User: The surface this nanobody covers is a helical patch and its neighbouring loops on a RidA family protein from SAR202 cluster bacterium AD-804-J14_MRT_500m.

Target: MPVERINPKGMADPTGIVHIVRDKNTAYISGQVGRKPDGTLAGMDIRTQTQQVFENLKLALAAVHAGFGDITKTTIYLTDRTDLEGFRDVRNQYLTGELPASTLAFVLGLADPDMKVEVEATVAIPG

Starting nanobody: EVQLVESGGGLVQAGGSLRLSCVASGITVEDNYLAWYRQPPGNERDWVATITDYETDYADSVKGRFTVSRDNAKNTLYLQMNSLEPEDTATYYCWDALFTIWGQGTLVTVSS

Computed backbone of the complex, before any changes:
Amino acid sequence: MPVERINPKGMADPTGIVHIVRDKNTAYISGQVGRKPDGTLAGMDIRTQTQQVFENLKLALAAVHAGFGDITKTTIYLTDRTDLEGFRDVRNQYLTGELPASTLAFVLGLADPDMKVEVEATVAIPG
Amino acid sequence: EVQLVESGGGLVQAGGSLRLSCVASGITVEDNYLAWYRQPPGNERDWVATITDYETDYADSVKGRFTVSRDNAKNTLYLQMNSLEPEDTATYYCWDALFTIWGQGTLVTVSS
């Protein structure tokens, strides 16, 4: 089965990459940021951006017929140490059942200076 | 507790129609990404249809014959199955992306 490259409807247009690469039963979801489908940030605070990140992940998961319980690994980048609690509060509304392996790090910045959070995911696609 | 309960399966003649229902509790179908799968006798589960906020999508084998929809007021996901063929015989399952859970399934038997 060839490698699939997928940009789901309802996600912001990516530049120079795709949102999802599926290789057999594994999907790699590009790091999601707090951008709405029109490409604008959902808000300036961590909770609003994180909610949009997980809504974007939900759409990417649906495109490969997977759910949050099928995520095997998350990699999380935050830009501000004071945002950790707000990030975790929102994440815990989405990652509730089968939990992934996770890396969380604080970085100097993301692609846009107003971006506060980015989450990359790897998925084991069921059946 | 999150539960998905399917109903509406049964025996139907080839060329006939059925509508399956999946009643959700503990979650809402509004603003959720839901799917139907089916498991033919002695086979693995196959994806049938997905509904998101932006589109519906279908397996090639059912495209044009099946329609997925949801009724937010009844918190229910539907699968309208038309022009049924014997190859559509399977147990049909509702599935939820957020909690990644399955319903119990409802059996559809299509006789020739």
């Amino acid at each position: 089965m060839p490698v699939e490259r997928i940009n789901p409807k309802g996600m912001a247009d990516p530049t120079g990459i795709v949102h999802i690469v599926r290789d057999k039963n594994t999907a790699y979801i590009s790091g999601q940021v707090g951008r709405k489908p029109d490409g604008t940030l959902a808000g300036m605070d961590i909770r609003t951006q994180t909610q949009q990140v997980f809504e974007n992940l939900k759409l990417a998961l649906a495109a490969v017929h997977a759910g949050f319980g099928d995520i095997t690994k998350t990699t999380i980048y935050l830009t501000d140490r004071t945002d950790l609690e707000g990030f975790r509060d929102v994440r815990n509304q989405y990652l509730t059942g089968e939990l992934p392996a996770s890396t969380l790090a604080f970085v100097l910045g993301l692609a846009d200076p107003d971006m506060k959070v980015e989450v990359e995911a790897t998925v084991a696609i069921p059946g | 507790e999150v539960q998905l309960v399917e109903s509406g399966g049964g025996l139907v003649q080839a060329g006939g129609s059925l509508r399956l229902s999946c009643v959700a509790s503990g979650i809402t179908v509004e603003d959720n990404y839901l799917a139907w799968y089916r498991q033919p006798p002695g086979n693995e589960r196959d994806w049938v249809a997905t509904i998101t906020d932006y589109e519906t999508d279908y397996a090639d084998s059912v495209k044009g014959r099946f329609t997925v929809s949801r009724d937010n007021a009844k918190n229910t996901l539907y699968l309208q199955m038309n022009s049924l063929e014997p190859e559509d015989t399977a147990t049909y399952y509702c599935w939820d992306a957020l909690f990644t859970i399955w319903g119990q399934g409802t059996l559809v038997t299509v006789s020739s």

How does the binder sit?

Model: All structures and outcomes here are computed, and none is measured. Numbering runs sequentially along each chain, without an antibody scheme. The binder's CDR1 lies against the target helix bearing Lys58 and Ala62, CDR2 reaches the loop around Lys9, and CDR3 follows Ala66 to Gly69. This design is the initial baseline.

User: Is the binder's Tyr54Arg replacement an upgrade or a downgrade?

Model: A predicted downgrade. Tyr54 in CDR2 rests against target Lys9, Gly10, Pro37 and Leu59, whereas the arginine candidate finds no reliable placement. A flexible, positive chain probably substitutes poorly for a flat ring there.

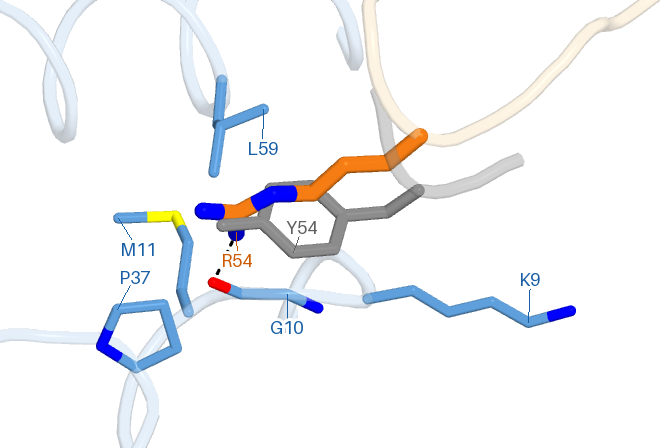
Tyr54Arg near target Lys9, Gly10, Pro37 and Leu59, with the old side chain gray, the new orange and target residues blue. In every panel, a dashed line is a polar contact in that particular model; the text follows the consensus of the predictions, so the two can differ.

User: Would Tyr33Trp hold the target more firmly?

Model: No, less firmly, the prediction says. Tyr33 in CDR1 lies over target Lys58, Leu59 and Ala62. With tryptophan the binding position becomes uncertain, perhaps because the larger ring fits the helix badly.

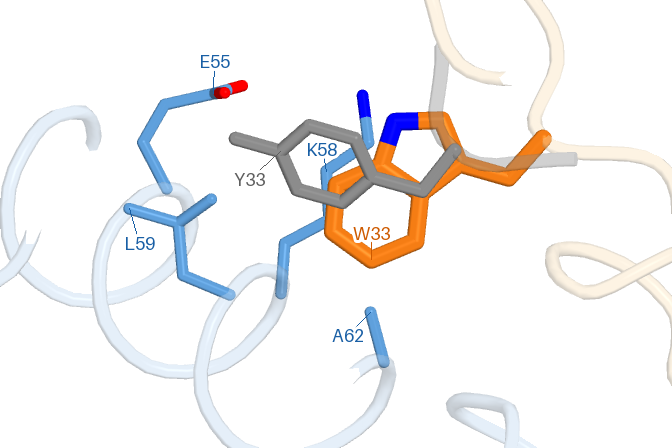
Tyr33Trp beside target Lys58, Leu59 and Ala62.

User: Evaluate the effect of Leu98Ala on affinity.

Model: Predicted affinity decreases. Leu98 in CDR3 nestles against target Phe68 and Tyr94. Alanine is probably too short to cover those rings, and no dependable complex emerges.

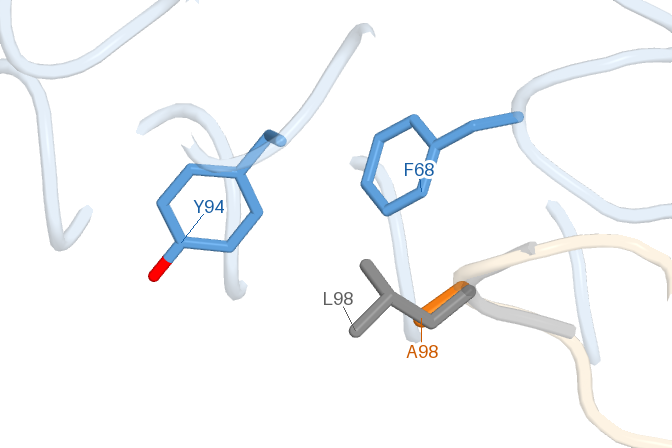
Leu98Ala with target Phe68 and Tyr94.

User: What happens with Tyr33Val, Tyr54Arg and Thr100Ile together?

Model: Modelled binding gets weaker, with no clear docking position. Both tyrosine rings go, as does the hydroxyl of CDR3's Thr100, which hydrogen-bonds to the target backbone at Phe68 and Gly69. Tyr54Arg already hurts alone, so the others' shares are unknown.

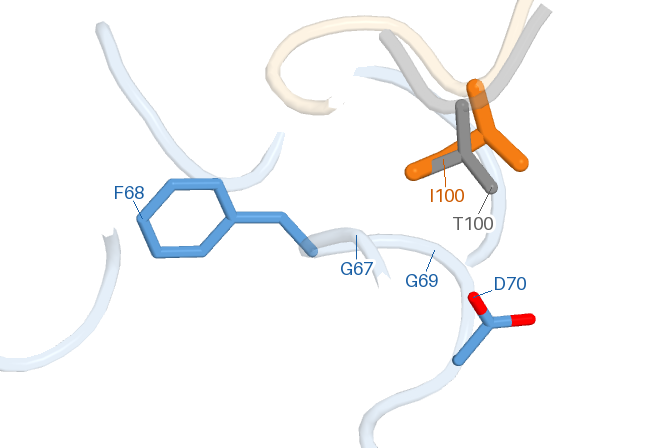
Thr100Ile, overlaid on the baseline pose, near target Gly67 to Asp70.

User: Is combining Tyr33Trp, Thr52Trp and Thr100Tyr bad news?

Model: Yes, for predicted binding. Thr52 in CDR2 only grazes target Leu59 and Ala62. Three larger side chains may crowd the interface, and the placement is unreliable, but Tyr33Trp alone could account for that.

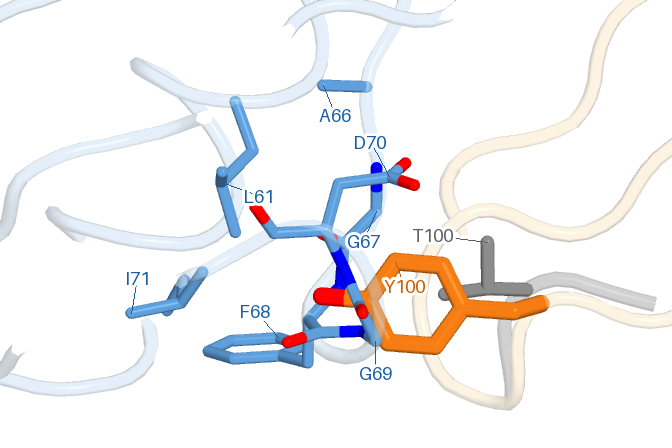
Thr100Tyr, overlaid on the baseline pose, near target Ala66 to Asp70.

User: If Thr100Glu were made, would binding suffer?

Model: No, it is expected to hold about steady. Glutamate keeps threonine's contact with target Gly67 and both backbone hydrogen bonds, although it approaches the like-charged target Asp70. The binder also loses Glu55's salt bridge to Lys9 and the links from Ala97 and Leu98 to Phe68, at no evident cost. The baseline stays.

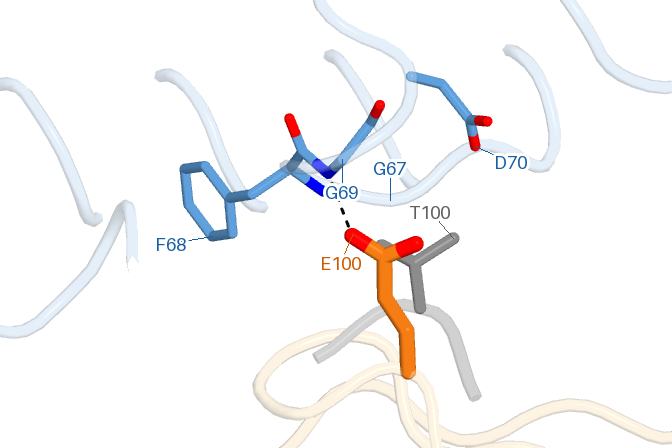
Thr100Glu beside target Gly67, Phe68, Gly69 and Asp70.

User: Is Asp31Asn an upgrade or a downgrade?

Model: A predicted upgrade, and the new baseline. Either residue at this CDR1 position makes a backbone hydrogen bond to target Lys58. Binder Tyr33 shifts from Leu59 toward Leu61 and Ala66, hydrogen-bonding to the latter's backbone. Meanwhile binder Tyr37 loses its bond to target His65, and Glu55 its salt bridge. These trades don't clearly explain the gain.

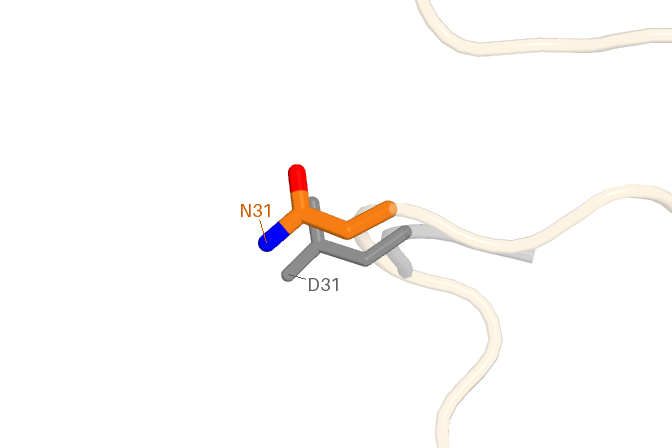
Asp31Asn, with no target residue near enough to draw.

User: Would Asn32Asp give a firmer hold?

Model: No, about as firm as before in the model. Both residues merely brush target Lys58 from CDR1, so the added charge probably has little to act on. It is not kept.

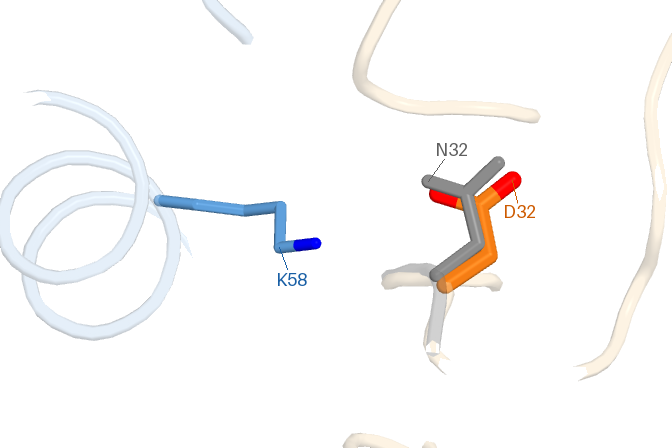
Asn32Asp with target Lys58.

User: Evaluate Tyr33Trp, Tyr54Arg and Asp57Glu together.

Model: Predicted affinity decreases sharply, and the binder has no trustworthy placement. Asp57 in CDR2 only skims target His65. The two tyrosine replacements, each harmful alone, are likelier causes.

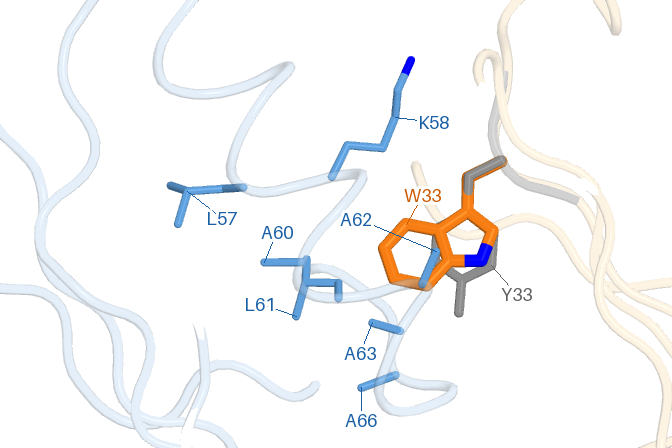
Tyr33Trp, overlaid on the baseline pose, near target Lys58, Leu61, Ala62 and Ala66.

User: What happens if we go with Tyr33Glu?

Model: Modelled binding gets much weaker. The baseline ring covers target Lys58, Leu61, Ala62 and Ala66, while glutamate yields no convincing complex. A charge probably suits this largely nonpolar patch poorly, despite the lysine.

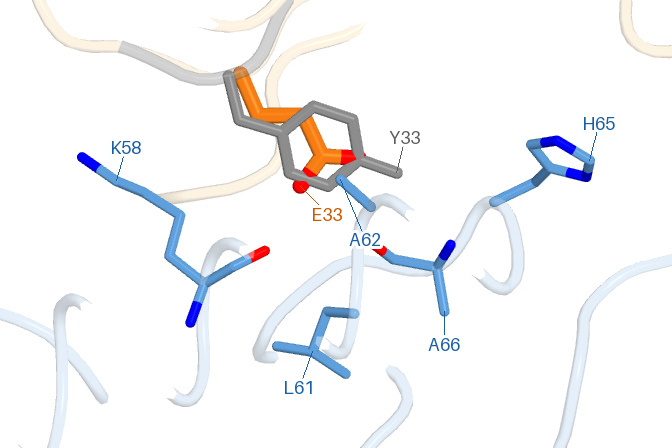
Tyr33Glu near target Lys58, Leu61, Ala62 and Ala66.

User: Is Tyr33Met bad news?

Model: Yes, very bad news for predicted binding. Methionine is nonpolar but lacks tyrosine's flat face and hydroxyl, and the pose is again uncertain. Hydrophobicity alone seems insufficient here.

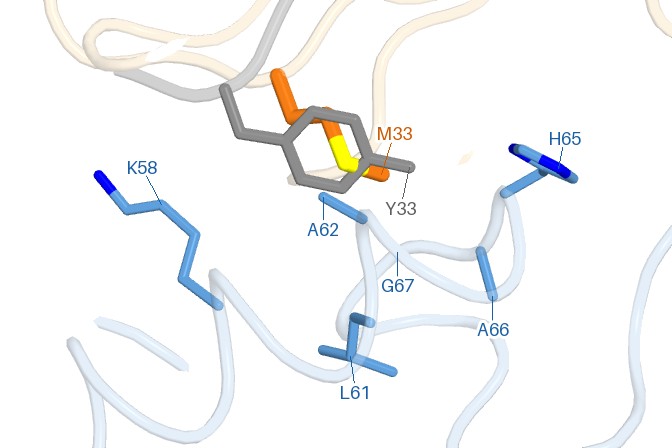
Tyr33Met near target Lys58, Leu61, Ala62 and Ala66.

User: Would binding suffer with Ala97Val?

Model: No, it is predicted to improve greatly, making this the baseline. Ala97 in CDR3 offers just a backbone-to-backbone hydrogen bond with target Phe68. Valine keeps it and presses against Lys58, Leu61, Ala62, Gly67 and Phe68, apparently filling empty space with its two extra carbons. Binder Tyr33 returns to Leu59, giving up Leu61 and Ala66, while Tyr37 regains its bond to His65 and Thr100 settles against Gly67.

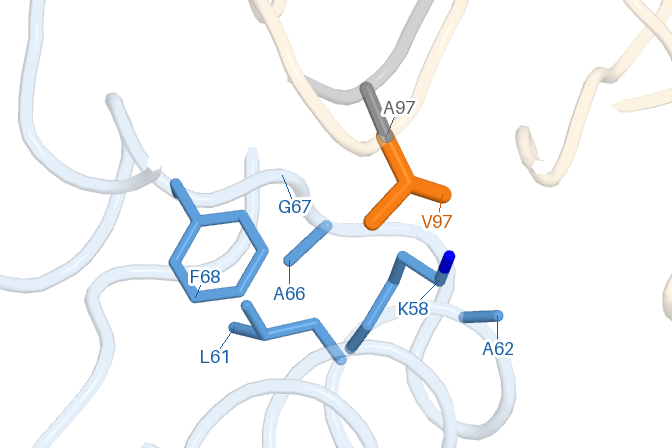
Ala97Val among target Lys58, Leu61, Ala62, Gly67 and Phe68.

User: Are Thr28Asp, Asn31Asp and Glu55Asp together an upgrade or a downgrade?

Model: A computed upgrade, and all three enter the baseline. Position 28 in CDR1 has no lasting target contact either way, position 31 regains its original aspartate and keeps its bond to Lys58, and position 55 in CDR2 still only grazes Lys9. Extra negative charge might complement those target lysines, but the contacts don't explain the gain, and no single replacement can be credited.

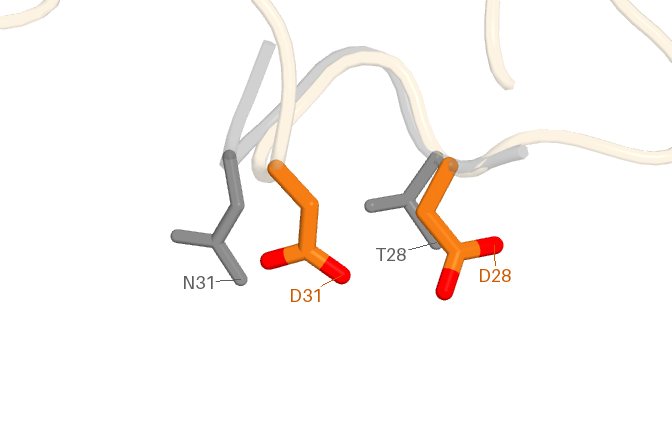
Asn31Asp and Thr28Asp, with no target residue near enough to draw.

User: Would Tyr54Asp hold on more firmly?

Model: No, far less firmly, by prediction. Aspartate keeps none of the ring's steady contacts with target Lys9, Gly10, Pro37 and Leu59. Binder Thr52 also leaves Leu59, and Val97 swaps Leu61 for Phe68. With both charges doing poorly, the ring's broad surface seems to be what matters.

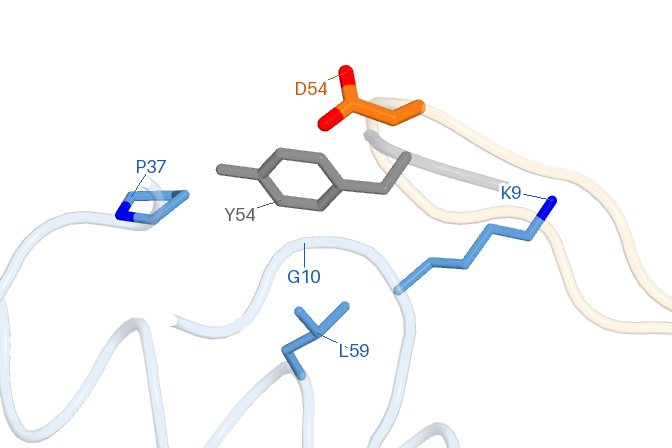
Tyr54Asp with target Lys9, Gly10, Pro37 and Leu59.

User: Evaluate the effect of Tyr33Asp.

Model: Predicted affinity decreases steeply. Aspartate still touches target Lys58 and Ala62 but loses Leu59, and binder Val97 slips off Gly67. A new salt bridge from binder Asp55 to Lys9 apparently cannot make up for the ring.

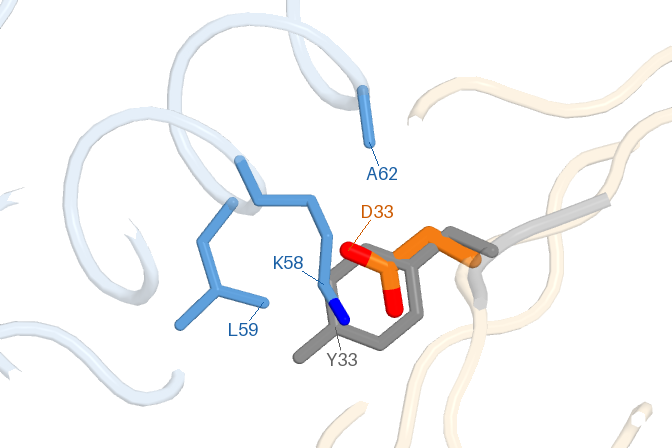
Tyr33Asp against target Lys58, Leu59 and Ala62.

User: What happens with Asp31Glu, Leu98Ile and Thr100Ser?

Model: Modelled binding gets weaker. Glu31 keeps the backbone bond to target Lys58, Ile98 keeps Phe68 and Tyr94 while adding Lys58, and Val97 trades Gly67 for Phe68. Ser100 only brushes Gly67 to Gly69, losing threonine's close fit and hydrogen bonds. That is a plausible cause, though it is not isolated.

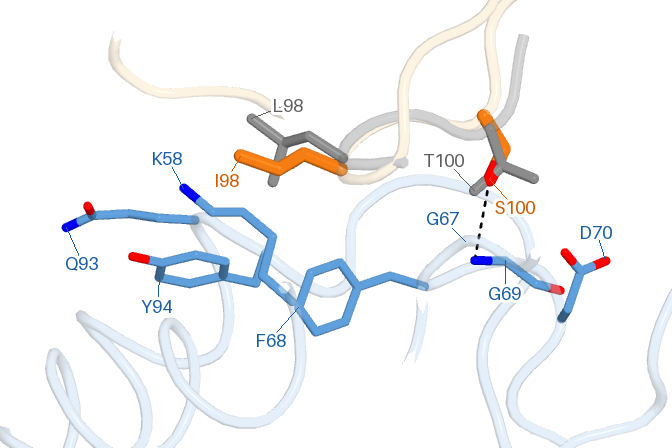
Leu98Ile and Thr100Ser near target Lys58, Gly67 to Gly69 and Tyr94.

User: Is Phe99Asp bad news?

Model: Yes, a large predicted loss. Phe99 in CDR3 hardly reaches target Thr96, whereas aspartate meets Gly69 and hydrogen-bonds to its backbone. However, binder Val97 loses Leu61 and Gly67, and Thr100 loses Gly67. The phenylalanine may hold the loop in shape for its neighbours.

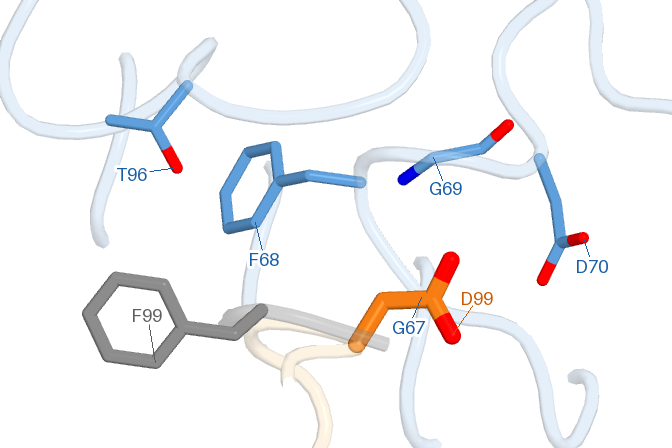
Phe99Asp near target Gly67 to Asp70 and Thr96.

User: Which design comes out best?

Model: The one carrying Thr28Asp, Glu55Asp and Ala97Val, with Asp31 restored. It is predicted to bind far better than the start, with a confidently modelled interface.

Final nanobody: EVQLVESGGGLVQAGGSLRLSCVASGIDVEDNYLAWYRQPPGNERDWVATITDYDTDYADSVKGRFTVSRDNAKNTLYLQMNSLEPEDTATYYCWDVLFTIWGQGTLVTVSS

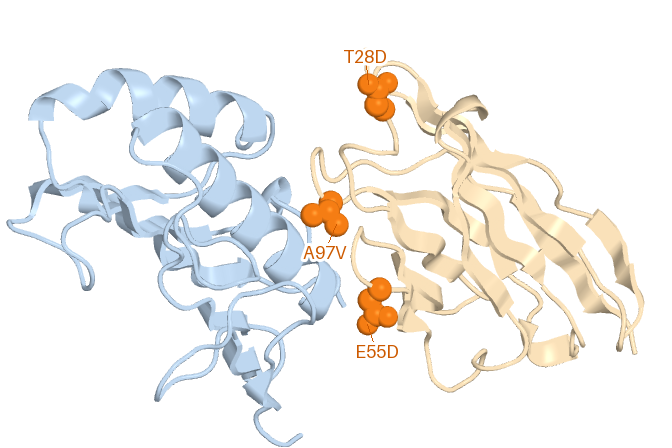
The whole final complex, target pale blue and binder pale orange, with side chains that differ from the start as orange spheres.

User: What does this target want from a binder?

Model: The predictions favor close, largely nonpolar coverage. That means tyrosine at binder position 33 over the target helix, tyrosine at 54 against Lys9, Gly10, Pro37 and Leu59, valine at 97 beside Leu61 and Ala62, and a leucine-sized chain at 98 against Phe68 and Tyr94. Position 100 appears to need hydrogen bonds to the target backbone at Phe68 and Gly69, which threonine or glutamate supplies. Binder Tyr37, Trp47 and Trp95 cover target His65 to Gly67, though their importance is untested.

The predictions disfavor replacing either tyrosine at 33 or 54, shrinking Leu98 to alanine, or exchanging Phe99 for aspartate. Acidic residues are accommodated at the margins, at 28, 31, 32 and 55, but a new salt bridge or hydrogen bond is not expected to repay lost packing at the centre.